# A minibinder for bacterial nicotinate-nucleotide adenylyltransferase

The target, a probable nicotinate-nucleotide adenylyltransferase: MRKIGLLGGTFDPVHNGHIEIAYSFINSGFIDELWILLTPFPPHKLGEKHVPYEKRLSMLKAAFSDTDFKILSIEKELPKPSYTYRTIQILKENNPDTFFYFCLGEDSLAQFHTWKHFEEILDEAELLVAKRPQSDHKNVDNEILSKTTFVEHTPIEVSSSAIRDRISEIKFLKSNIPEQVYSIIEKENLYR

The starting binder, 64 residues long: SREKIRRAEDLLRLYLEYLADARSYEEQAKTAKDGEDRKDFEKFAKDYRRMAAEILEELIELLQ

This is the structural model for those sequences.
Amino acid sequence: MRKIGLLGGTFDPVHNGHIEIAYSFINSGFIDELWILLTPFPPHKLGEKHVPYEKRLSMLKAAFSDTDFKILSIEKELPKPSYTYRTIQILKENNPDTFFYFCLGEDSLAQFHTWKHFEEILDEAELLVAKRPQSDHKNVDNEILSKTTFVEHTPIEVSSSAIRDRISEIKFLKSNIPEQVYSIIEKENLYR
Amino acid sequence: SREKIRRAEDLLRLYLEYLADARSYEEQAKTAKDGEDRKDFEKFAKDYRRMAAEILEELIELLQ
């Protein structure tokens, strides 16, 4: 049975933090493949300087061009809301003999119990969670922990919103995004 | 200019994305089993339509 990690996000834009966590998951030895799942913008992210889905997809492909990671755009084609458990069900139907890990950071694990349909996600997949060394997850429900495997990870402290807010700071961008992504942002004047 | 054309294309694509999202939420609201979900989906559809209208205004201003 093939083990696949699913790493989802809006990637607006993709940055070195996303790349670092992706490598932590694939190098963990728990998965055979990592699939990157590009999601449409959820309602709570409206009102910021965003770029079209196809531009985010182009940057994502550029960021991971030297990897074997598969990049999925399936959620763009699904009805709203885009429920994670539905996406996993569709992926399982199209990929028999596959086991999915849903990949999260530890902040997301701490809030996972508040996600709508989190139980249905656990019916379809287990969690693969990137955690800081020495972190403790005593506050996470045992039902969730029983389906969780931890991977040690040292986060890079960068966010897509920080990149968008500081889009004019060339040194900041070059330190926090891949060169290929920086080139796309500059050539196409994105986020300005 | 070429930069202006690229920005106009990006705004148009984003406008169409938000309209498609709004339409999808409207359709899901029609079949929602839960009244709270229906109310949420209707609100989200309105939010996407409002943002699409704002993008369209920006696009029109850019092309003038």
């Amino acid at each position: 049975m093939r083990k696949i990690g699913l790493l989802g996000g809006t990637f607006d834009p993709v940055h070195n933090g996303h790349i670092e966590i992706a490598y932590s998951f694939i190098n963990s030895g728990f998965i055979d493949e990592l699939w990157i799942l590009l999601t449409p913008f959820p309602p709570h992210k409206l009102g910021e300087k965003h770029v079209p889905y196809e531009k985010r997809l182009s940057m994502l492909k550029a960021a991971f061009s030297d990897t074997d990671f598969k990049i999925l755009s399936i959620e763009k084609e699904l009805p709203k809301p885009s429920y994670t458990y539905r996406t996993i069900q569709i992926l399982k139907e199209n990929n028999p003999d596959t086991f999915f890990y849903f990949c999260l950071g530890e902040d997301s694990l701490a809030q996972f119990h508040t996600w709508k349909h989190f139980e249905e996600i656990l019916d379809e997949a287990e969690l693969l969670v990137a955690k800081r060394p020495q972190s403790d997850h005593k506050n996470v429900d045992n039902e969730i922990l029983s389906k969780t495997t931890f991977v040690e990870h040292t986060p890079i402290e960068v966010s897509s919103s920080a990149i968008r807010d500081r889009i004019s700071e060339i040194k900041f961008l070059k330190s926090n995004i891949p060169e290929q992504v920086y080139s796309i942002i500059e050539k196409e004047n994105l986020y300005r | 200019s070429r930069e202006k054309i690229r920005r106009a294309e990006d705004l148009l694509r984003l406008y169409l994305e938000y309209l498609a999202d709004a339409r999808s939420y409207e359709e899901q609201a029609k079949t929602a089993k839960d009244g709270e979900d229906r109310k949420d989906f209707e609100k989200f559809a309105k939010d996407y339509r409002r943002m699409a209208a704002e993008i369209l205004e920006e696009l029109i201003e850019l092309l003038q």

The site consists mostly of loops. Binder helix 1 runs past target P52, Y53 and K55 toward K80 and P81, while helix 2 meets the target loop carrying F41, P43 and L46. All structures and outcomes here are computed predictions, not measurements. Each trial mutates the running best and is judged against it.

## Around target L46 and P52

Trial 1. Binder D47, on helix 2, only grazes target L46. What does D47F do?

Prediction: It is strongly harmful. The binder can no longer be placed reliably. A ring beside a leucine looks reasonable, and the faint original contact does not explain the loss.

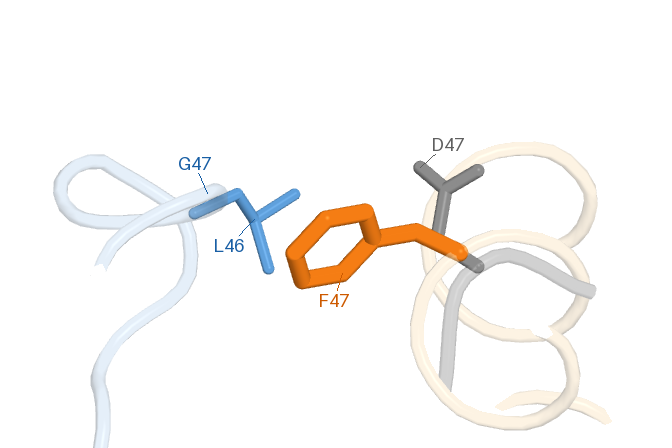
D47F beside target L46 and G47, with the old side chain gray, the new one orange and target residues blue. Each close-up shows one of several predicted models, with close polar atoms joined by dashes; the description keeps to bonds found in a majority of the models.

Trial 2. Binder E3 hydrogen-bonds to target N189. Binder Y48 bonds to the target's F41 backbone and rests on P43 and L46, while binder M51 lies against target L46 and G47. How do E3T, Y48I and M51W fare together?

Prediction: The combination is harmful, leaving no dependable binding mode. Isoleucine cannot supply tyrosine's side-chain hydrogen bond, and tryptophan may crowd the loop, but no single mutation can be blamed.

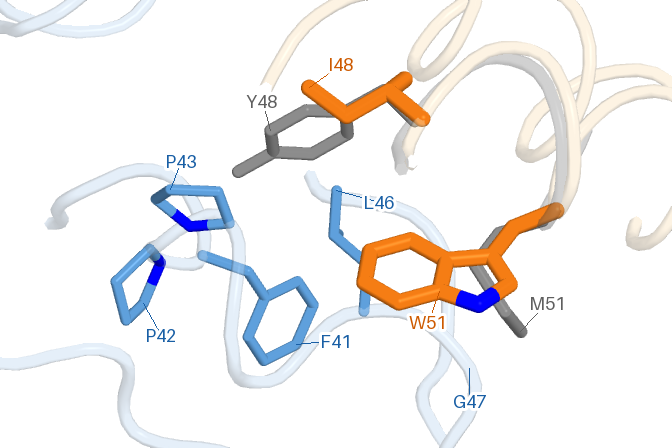
Y48I and M51W near target F41, P43 and L46.

Trial 3. Binder E17, on helix 1, touches target P52 and Y53 and hydrogen-bonds to the latter's backbone. What follows from E17F?

Prediction: Great harm is expected, and the binder's placement becomes uncertain. Phenylalanine probably leaves that backbone group without a partner while adding bulk.

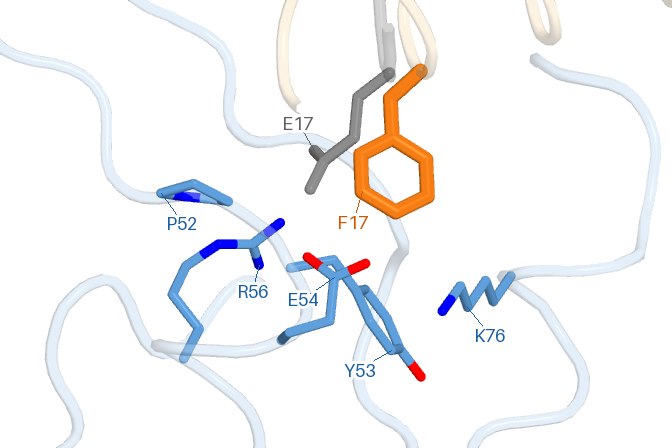
E17F near target P52, Y53 and R56.

Trial 4. Binder R7 brushes target R192, binder D10 contacts target P52 and forms a salt bridge with K55, and binder E17 holds the target's Y53 backbone. What about R7E, D10L and E17Q?

Prediction: This set is very harmful, with no trustworthy arrangement of the complex. All three mutations alter charge, and their effects cannot be separated.

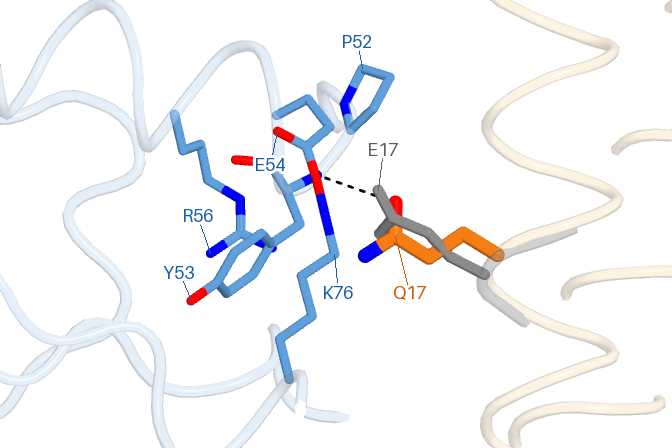
E17Q near target P52, Y53 and R56.

Trial 5. Binder Y18, on helix 1, leans on target L46. How does Y18L compare?

Prediction: It is harmful, and no clear binding mode emerges. Leucine is hydrophobic but may lack the ring's reach. The starting design remains the running best.

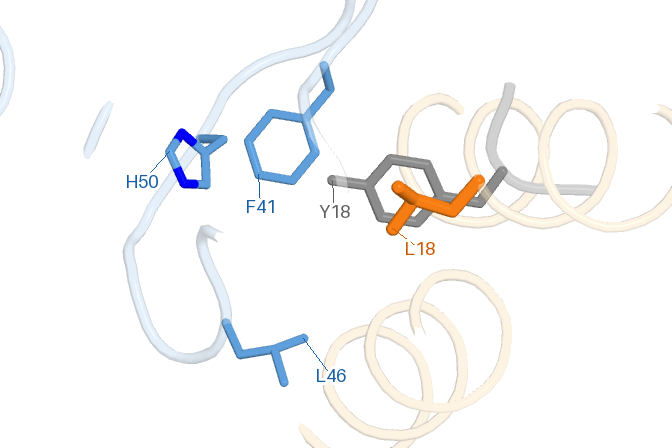
Y18L among target F41, L46 and H50.

## Target K80 and the P52 patch

Trial 6. Binder Q28, late in helix 1, skims target P79 and K80. What does Q28A do?

Prediction: The mutation is helpful and is carried forward. Alanine lightly touches target K80 and P81, and binder D21 now packs against its salt-bridge partner, K80. A smaller side chain may let the helix settle against this loop.

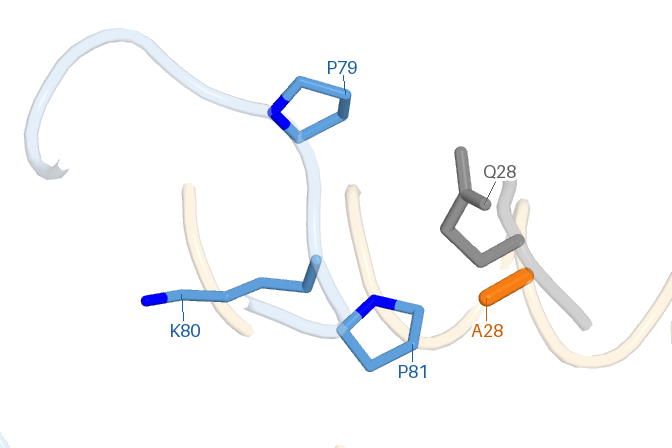
Q28A beside target P79, K80 and P81.

Trial 7. Binder R6 rests on target E188, binder S24 contacts target K80 and hydrogen-bonds to its backbone, and binder F44 covers target P43. What comes of R6N, S24N and F44W?

Prediction: Together they are harmful. Binder N6 has no lasting contact, N24 touches target K80 without the hydrogen bond, and binder W44 still meets target P43. Binder D40 gains a salt bridge to target K116, but binder E17 and Y25 lose contacts with target K76 and P43, respectively. The losses plausibly outweigh the gain, though no mutation is isolated.

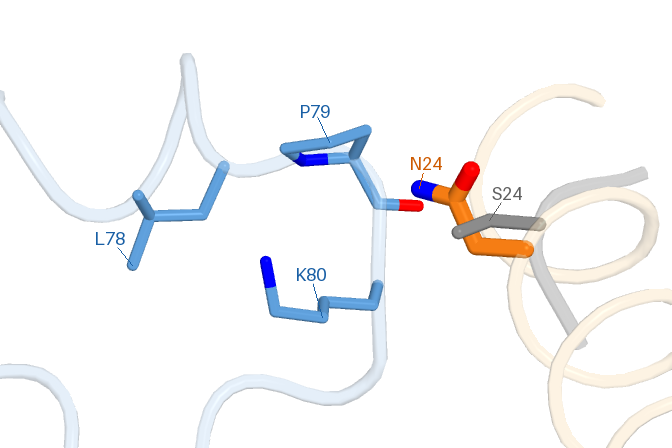
S24N beside target L78, P79 and K80.

Trial 8. Binder R13, on helix 1, lies against target P52. How does R13M fare?

Prediction: It is helpful, giving a new running best. Methionine keeps target P52 and adds E54, although binder E17 loses its salt bridge to target K76. An uncharged, flexible chain probably suits the nonpolar proline ring better.

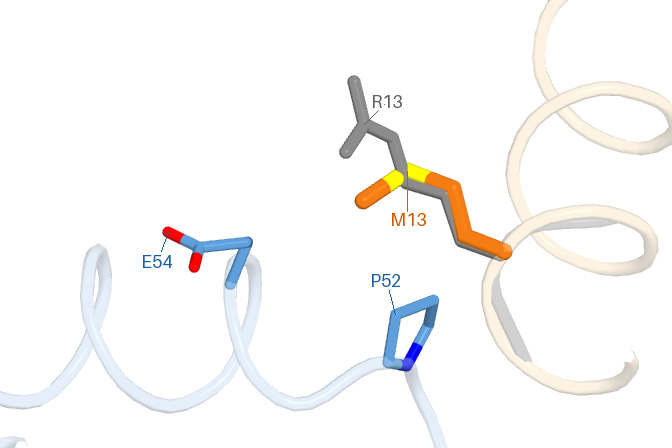
R13M beside target P52 and E54.

Trial 9. Binder A28 makes glancing contact with target K80 and P81. What happens when A28Q restores glutamine?

Prediction: The reversal is strongly harmful, so alanine stays. Glutamine only skims target P79 and K80. Binder E17 trades packing on target P52 for a salt bridge with R56, and binder Y25 loses target P43. In this pose, the longer chain seems to disturb packing without forming bonds of its own.

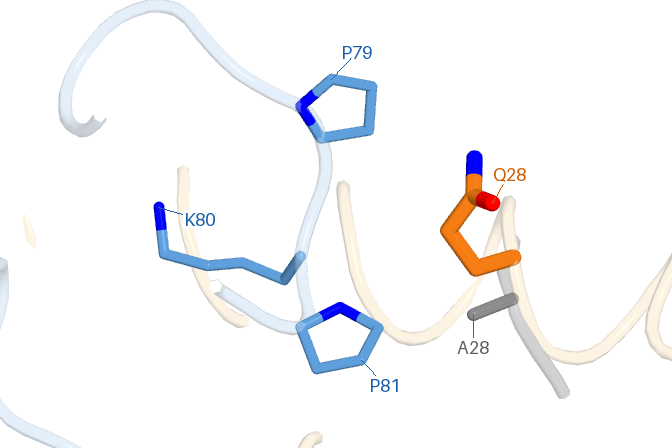
A28Q beside target P79, K80 and P81.

Trial 10. Binder D10 sits on target P52 and pairs with the charge of target K55. What is the effect of D10I?

Prediction: This helpful mutation joins the running best. Isoleucine packs against target P52, K55 and L190, and binder M13 also reaches K55. Binder E17 and Y18 lose contacts with target P52 and F41, respectively. Covering nonpolar surface, including lysine's hydrocarbon stem, appears worth more than the salt bridge. The similar D10L in trial 4 may have been undone by its companions or its different shape.

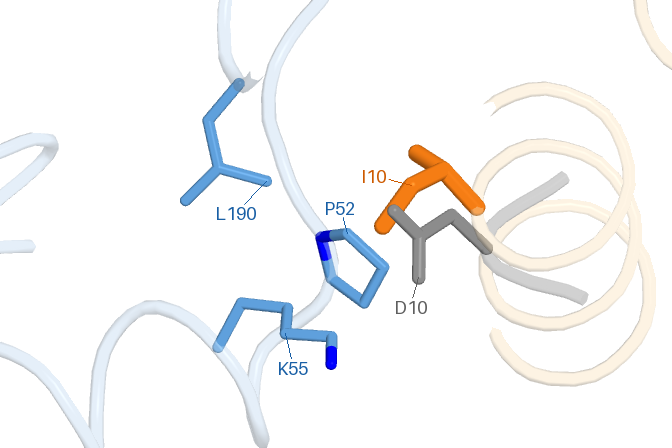
D10I among target P52, K55 and L190.

Trial 11. Binder D21 packs against target K80 and forms a salt bridge with it, binder A28 grazes target K80 and P81, and binder E57 has no stable contact. What do D21Y, A28Q and E57R do together?

Prediction: They are helpful, and all three are kept. The binder shifts, setting Y21 against target P40, I74 and P81. Binder Q28 now hydrogen-bonds to target S82 and the P81 backbone, while binder E36 and D37 engage target K116 and Y83, respectively. Bonds to the target's K187 and K80 backbones are lost, and binder Y18 leaves target L46. Tyrosine's nonpolar packing may bring glutamine within reach of partners it previously lacked, but the credit belongs to the set.

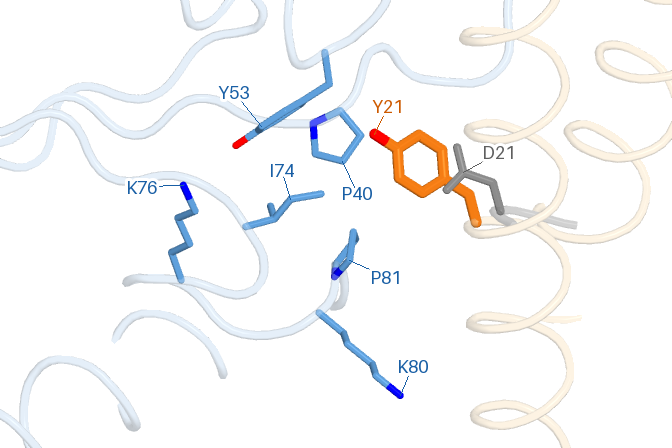
D21Y among target P40, I74, K80 and P81.

## Along target P43 to P52

Trial 12. Binder E58, late in helix 2, just reaches target K49. What does E58G change?

Prediction: It is harmless but brings no gain, so it is not kept. Glycine makes no steady contact, and binder Q28 picks up target K80. Position 58 probably contributes little to the interface.

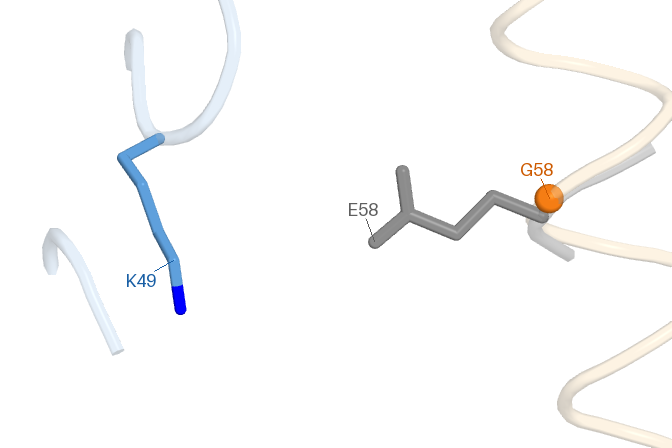
E58G near target K49.

Trial 13. Binder M51 now rests on target H44 and L46. How does M51L compare?

Prediction: The swap is harmless, and the running best stands. Leucine meets target P43 instead, suggesting that either nonpolar chain can find a partner on this loop.

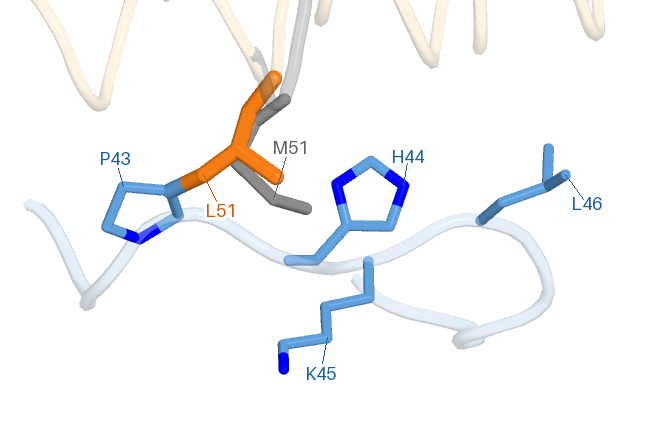
M51L beside target P43, H44 and L46.

Trial 14. Binder L14, on helix 1, packs against target V51 and P52. What follows from L14A?

Prediction: Shortening it is harmless, though leucine is retained. Alanine touches target H50, binder R6 and R7 bond to the target's K187 and K49 backbones, and binder F44 meets target P43. These gains may offset the lost packing and a broken salt bridge between binder E17 and target R56.

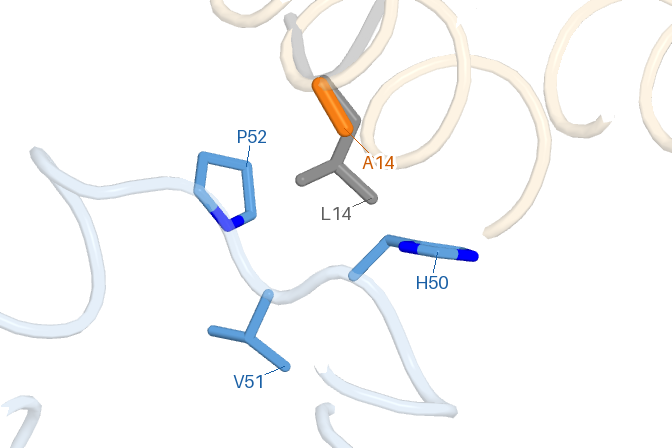
L14A beside target H50, V51 and P52.

Trial 15. With binder L14 still against target V51 and P52, what does L14E do?

Prediction: It is severely harmful and is dropped. Glutamate keeps only target P52. Binder Y21 exchanges target P81 for K80, and binder Q28 loses its hydrogen bonds, although bonds to the target's K187 and K80 backbones return. Since alanine is tolerated, the likely problem is a charge against nonpolar surface.

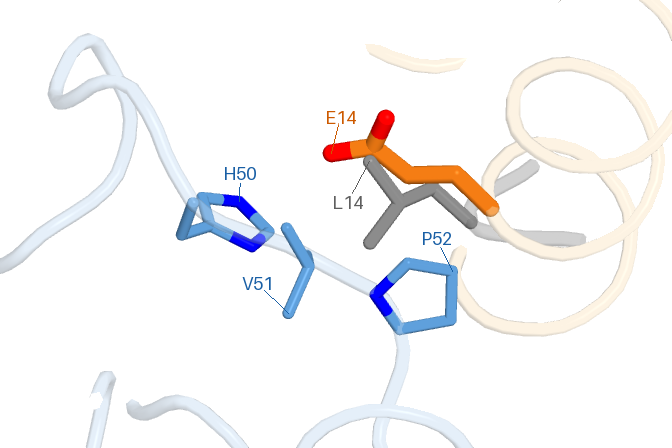
L14E beside target H50, V51 and P52.

## The whole interface

The best design comes from trial 11 and is predicted to be far better than the start. It carries D10I, R13M, D21Y and E57R, with position 28 back to glutamine: SREKIRRAEILLMLYLEYLAYARSYEEQAKTAKDGEDRKDFEKFAKDYRRMAAEILRELIELLQ

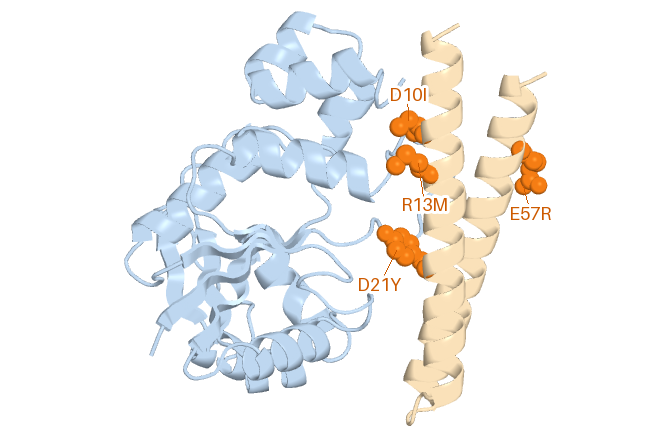
The final complex, with the target pale blue, the binder pale orange and side chains that differ from the start as orange spheres.

The predictions favor nonpolar side chains at binder positions 10 and 13, over target P52 and K55, with leucine or alanine at binder position 14. They also favor binder E17, which bonds to the target's Y53 backbone, and tyrosine over leucine at binder position 18. Near target P81, binder Y21 and Q28 do well in the shifted pose, whereas alanine is preferred at 28 alongside D21.

On helix 2, the favored design keeps Y48 bonded to the target's F41 backbone and acidic residues facing target Y83 and K116, though none of these is tested alone. Binder position 51 accepts methionine or leucine. The predictions argue against phenylalanine at binder positions 17 and 47, and against glutamate at 14.